Researcher: The target is a DUF4252 domain-containing protein from Bacteroidota: MAKTIFTLLIILTGFNTLNCKRPMNHAQEFEEIYYEASSRGYFLSISINPEDLKIIKERGGDVVTSVLNENERDELHTVLNQIDLKTLSDLEAPSTKSTFDGAHMAFLRVSVPEQAFESQIFDHGNPPKKIEPLVRLILNLANVD
The starting design is a 68-residue minibinder: QLEEQLERYGRILQKFARKLAEAAAEQGPEAALASFTAAQFKQYSFALEMYPYLKREIEEKRRRQQQQ
How does it sit?

Modeller: All structures and binding changes here are computed, with no measurement to confirm them. In binder helix 1, L2 rests on target R59, Q5 on target F43, R8 on target F107, and Y9 and I12 on target I121. In helix 3, K42 forms a salt bridge with target D123, while F46, E49, M50, Y53 and L54 cover target M105, S39, R40 and R59. Each design is compared with the reference, the best so far.

Researcher: Would you keep or drop the binder mutations I12V+Q43V+M50R?

Modeller: Drop them; predicted binding suffers badly. No reliable pose emerges. Both valines shorten side chains that touch target I121, and R50 puts positive charge where methionine lies against target R40, so repulsion may contribute.

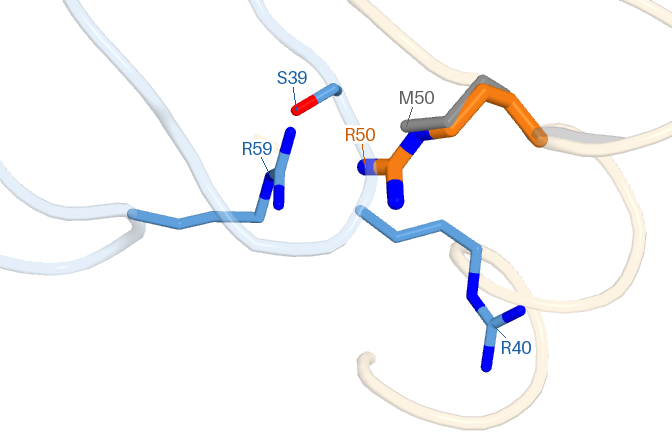
M50R overlaid on the reference pose near target S39, R40 and R59, with the old side chain gray, the new orange and target residues blue. Here and below, any dashes link polar atoms that lie close in one sampled model; the description keeps to bonds found in a majority of the models.

Researcher: Would R8K+F46M outcompete the reference?

Modeller: No, it is predicted to lose. Its placement is uncertain. Lysine keeps the charge that pairs R8 with target E118 but lacks arginine's flat end, and methionine replaces a ring packed against target S39 and M105. Either could matter.

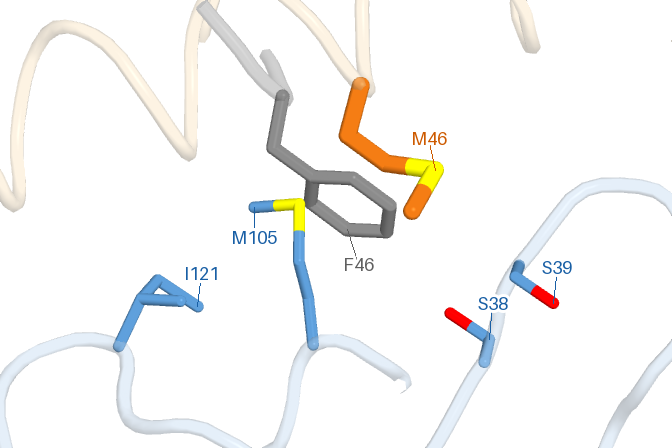
F46M with target S39, M105 and I121.

Researcher: What's the likely effect of Q43W+E49Q+Y53R?

Modeller: Likely a loss in binding, with no dependable pose. Q43 hydrogen-bonds to target I121's backbone, where tryptophan may be too bulky. The other mutations remove a negative charge and add a positive one beside target R40.

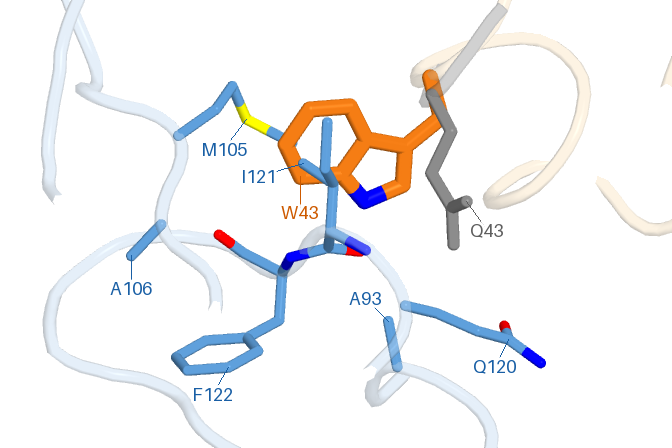
Q43W overlaid on the reference pose near target Q120 and I121.

Researcher: Could R11N+F46Y+E49M give a tighter hold?

Modeller: No, the predicted hold is looser. The docking is unresolved. R11 has no stable contact to lose, so I suspect the added hydroxyl near target M105 or the missing acid beside target R40.

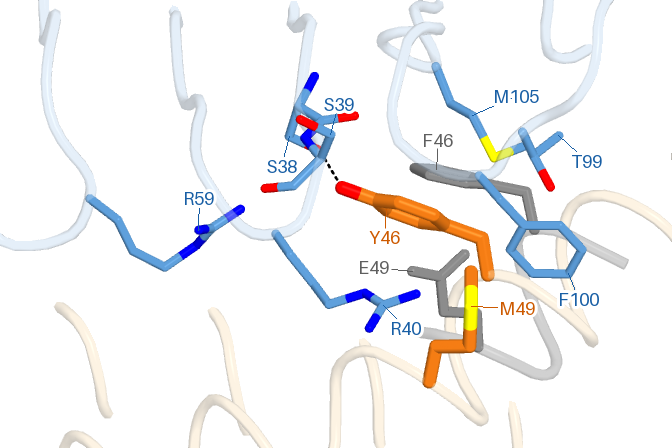
F46Y+E49M with target S39, R40 and M105.

Researcher: Does Y53R+L54F improve binding?

Modeller: No, predicted binding is much worse, and the pose is unclear. Y53 hydrogen-bonds to target R40's backbone and lies against target R40 and R59, which may repel another arginine. F54 also adds bulk where leucine meets target R59.

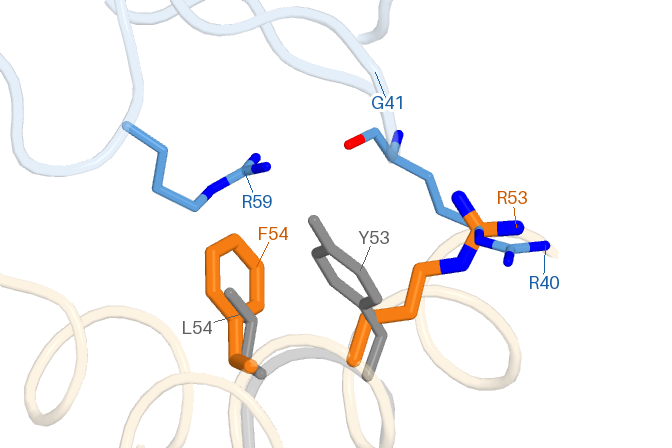
Y53R+L54F overlaid on the reference pose near target R40 and R59.

Researcher: Keep or drop R8H+A39S?

Modeller: Keep it; predicted binding improves, making this the reference. H8 retains the packing on target F107 and trades the salt bridge to target E118 for a hydrogen bond. It also removes a positive charge near target R109, which plausibly helps. Binder S39 only grazes target E92 and A93. Elsewhere, T37 gains a hydrogen bond to target E92 and Q5 reaches target R59, while Q43 loses its backbone bond.

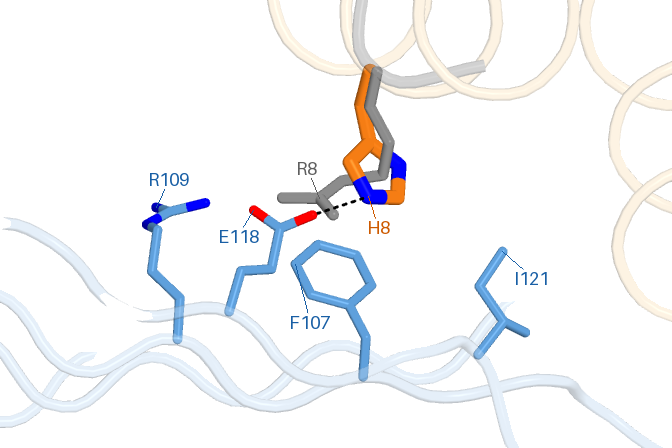
R8H with target F107, R109 and E118.

Researcher: Would Q5R+T37S+Q40D beat the new reference?

Modeller: No, it is expected to lose heavily, with no trustworthy pose. Q5 hydrogen-bonds to target R59, so arginine there would confront a like charge. Serine may also disturb T37's bond to target E92; Q40 has no lasting contact.

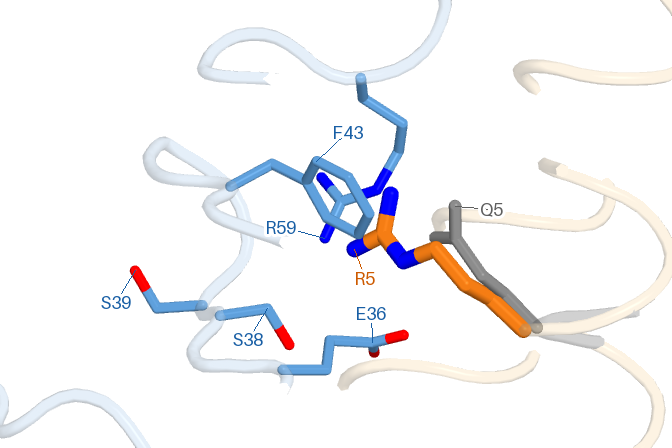
Q5R overlaid on the reference pose near target F43 and R59.

Researcher: What would H8R+I12V+A31G likely do?

Modeller: Likely weaken binding. R8 still touches target F107 but pairs with target E36 instead of E118, and V12 loses contact with target I121. Hydrogen bonds from T37 to target E92 and Q43 to target Q120 disappear too. G31 makes no contact, though glycine could loosen helix 2.

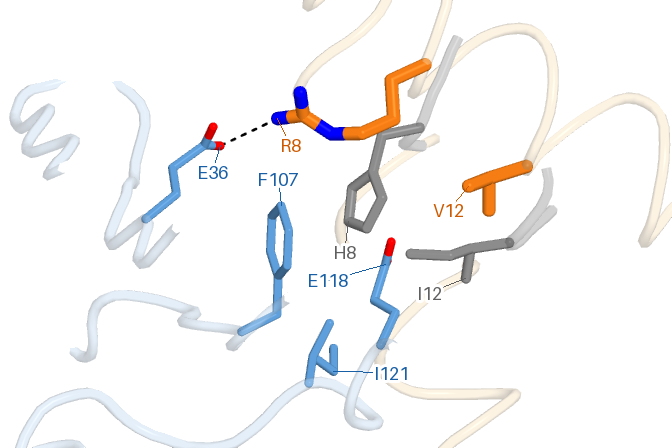
H8R+I12V with target E36, F107, E118 and I121.

Researcher: Could Q5E+P52A tighten the hold?

Modeller: Yes, a tighter hold is predicted, and this becomes the reference. E5 keeps the packing on target F43 and R59 and turns the hydrogen bond with the latter into a salt bridge, apparently tolerating nearby target E36. Position 52 makes no steady contact, but replacing proline may stabilize helix 3.

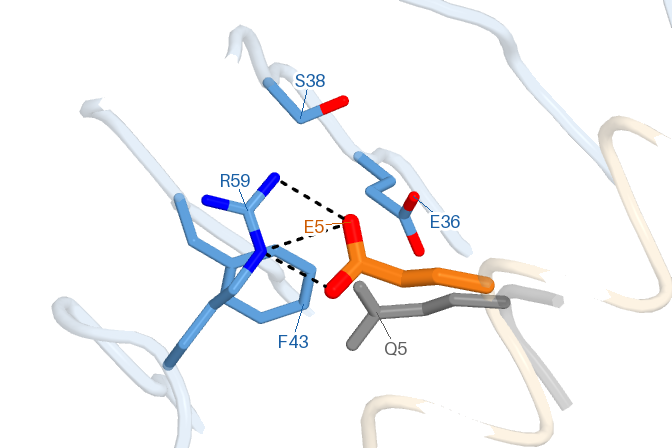
Q5E with target E36, F43 and R59.

Researcher: Does F46Q+Y53P improve binding?

Modeller: No, computed binding is far worse, with no clear pose. F46 in the reference lies against target S39, M105 and I121, a largely nonpolar patch that probably suits glutamine poorly. Proline removes Y53's contacts with target R40 and may distort the helix.

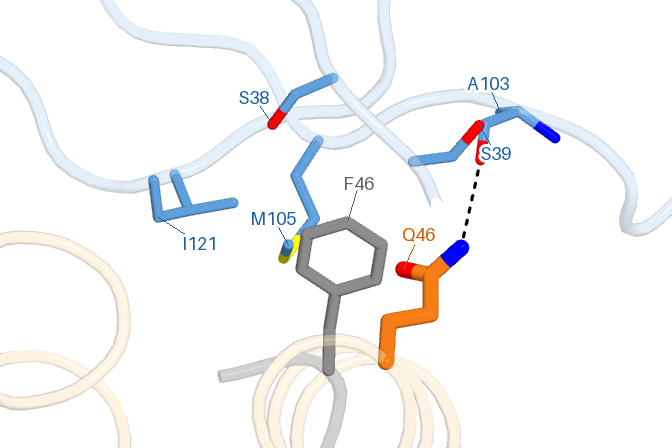
F46Q with target S39, M105 and I121.

Researcher: Would you keep Y53D+L54R?

Modeller: Drop it; predicted binding falls sharply. The binder's position is uncertain. Aspartate complements target R40 in charge but probably cannot replace tyrosine's reach and flat surface. R54 adds positive charge where leucine brushes target R59.

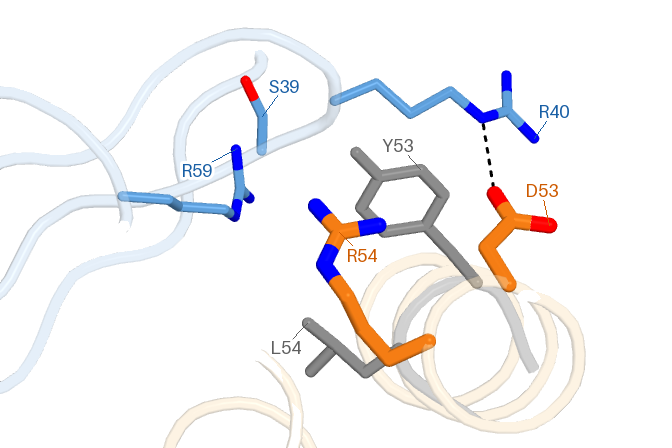
Y53D+L54R with target R40 and R59.

Researcher: Would E5W+L54I outcompete the reference?

Modeller: No, it is predicted to fall far behind, without a reliable pose. Tryptophan cannot form E5's salt bridge with target R59 and may crowd target F43. L54 makes little contact, so I suspect position 5 more.

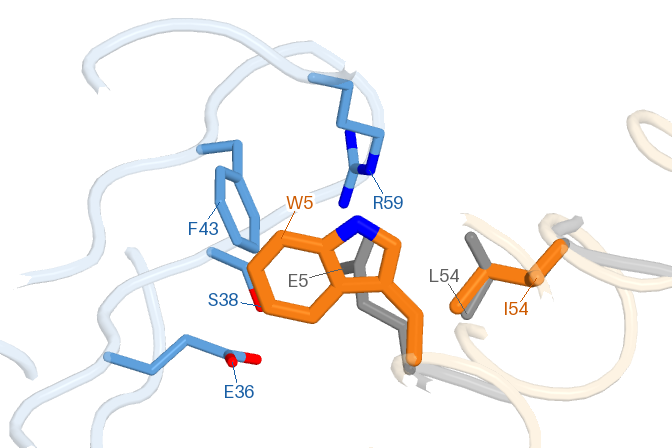
E5W+L54I overlaid on the reference pose near target F43 and R59.

Researcher: What's the likely effect of Q43N+Y53Q?

Modeller: Likely a large loss in binding. The docking is unresolved. Asparagine may be too short for Q43's contacts with target Q120 and I121, while glutamine offers no ring to lay against target R40.

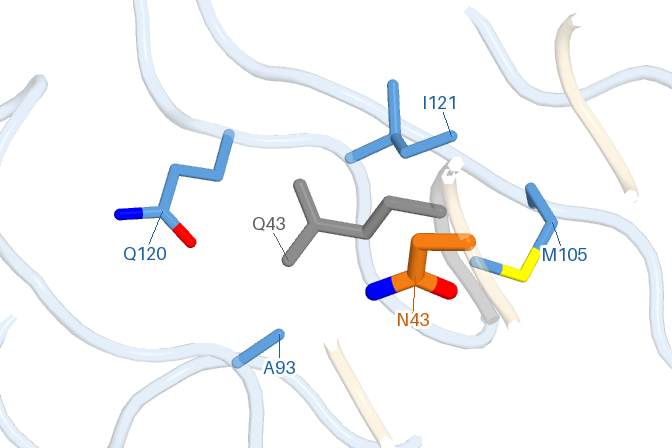
Q43N overlaid on the reference pose near target Q120 and I121.

Researcher: Could H8N+R11Y give a tighter hold?

Modeller: No, the modelled hold is much looser. N8 stays on target F107 but hydrogen-bonds to target E36 instead of E118, which Y11 now packs against. The binder shifts: Q1 reaches target I56 and G60, and Q43 bonds to target I121's backbone. However, F46 leaves target I121 and Y53 loses its bond to target R40. The new contacts apparently don't compensate.

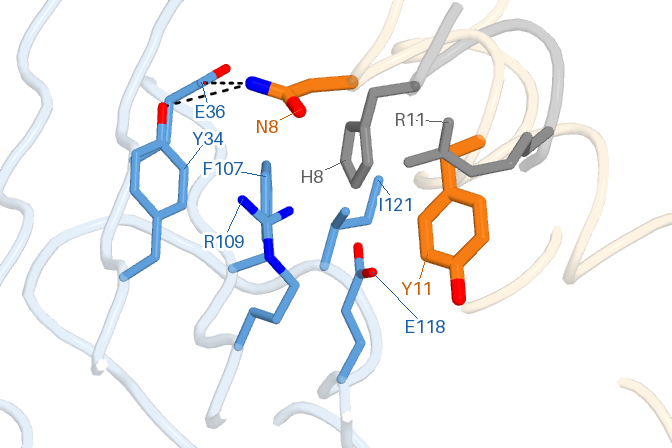
H8N+R11Y with target E36, F107 and E118.

Researcher: Does E5A+T37I+F46L improve binding?

Modeller: No, predicted binding drops steeply, with no dependable pose. Alanine gives up the salt bridge to target R59, and leucine may cover target M105 and I121 less well than phenylalanine. T37 only skims target E92 in the reference.

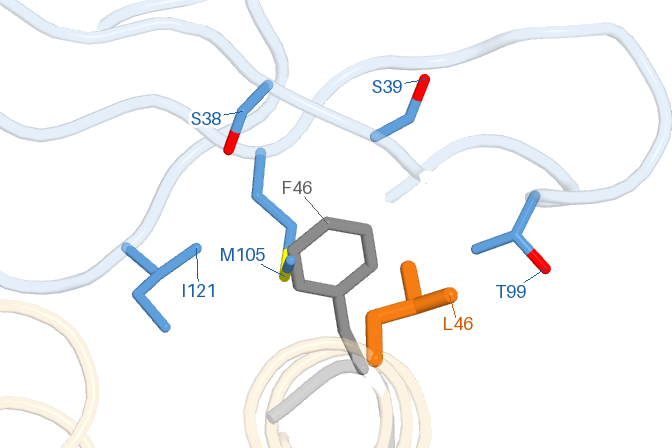
F46L with target S39, M105 and I121.

Researcher: Keep or drop S39D+K42F+Y53R?

Modeller: Drop it; predicted binding suffers greatly, and placement is unclear. Binder S39 hydrogen-bonds to target A93's backbone, and aspartate brings negative charge near target E92. F42 cannot pair with target D123 as lysine does, and Y53's ring is gone again. Any of these could contribute.

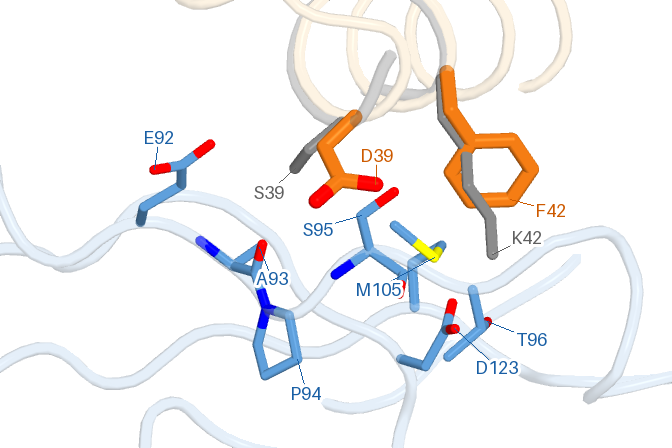
S39D+K42F overlaid on the reference pose near target E92, A93 and D123.

Researcher: Would I12V+F16L+E49D outcompete the reference?

Modeller: Yes, it is predicted to win, and it becomes the reference. D49 forms a salt bridge with target R40, whereas E49 in the previous reference has no stable contact; that is a plausible source of the gain. V12 keeps touching target I121 this time, so valine need not be harmful, though F46 loses that contact. Position 16 makes no steady contact either way.

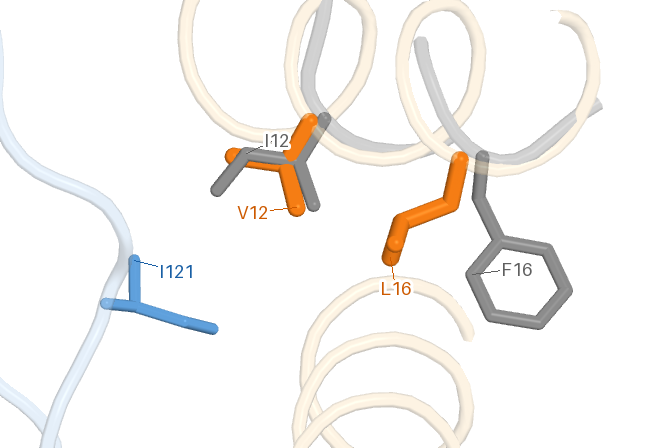
I12V+F16L near target I121, with the old binder overlaid on the new pose.

Researcher: Which design is best overall?

Modeller: That one, Q5E+R8H+I12V+F16L+A39S+E49D+P52A relative to the start. It is predicted to bind far better, with a confidently modelled interface: QLEEELEHYGRVLQKLARKLAEAAAEQGPEAALASFTASQFKQYSFALDMYAYLKREIEEKRRRQQQQ

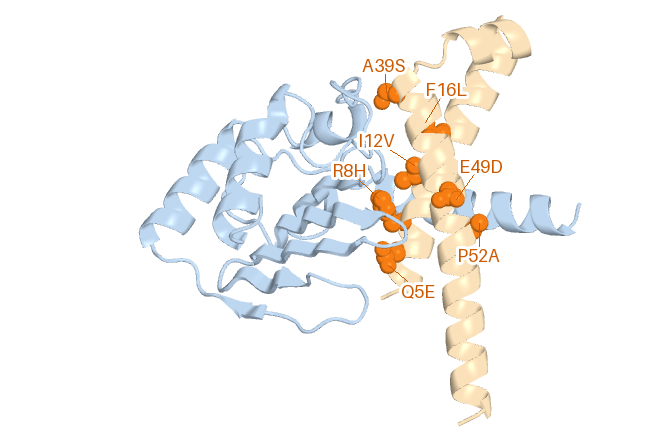
The final complex, with the target pale blue, the binder pale orange and side chains that differ from the start as orange spheres.

Researcher: What does this target want from a binder?

Modeller: The predictions favor acids facing its arginines: binder E5 at target R59 and D49 at target R40. Its acids take positive partners, binder K42 at target D123 and R11 at target E118. Histidine at binder position 8 combines packing on target F107 with a hydrogen bond to target E118, and Y9 bonds to target S38.

They also favor nonpolar cover: binder V12 on target I121, F46 on target S39 and M105, and M50 and the hydrogen-bonding Y53 on target R40. Binder Q43 supplies a long polar side chain for target Q120.

They disfavor adding positive charge near target R40 or R59, and every design replacing binder Q43, F46 or Y53 ranks lower. Because the mutations always come in groups, each position's preference remains an inference.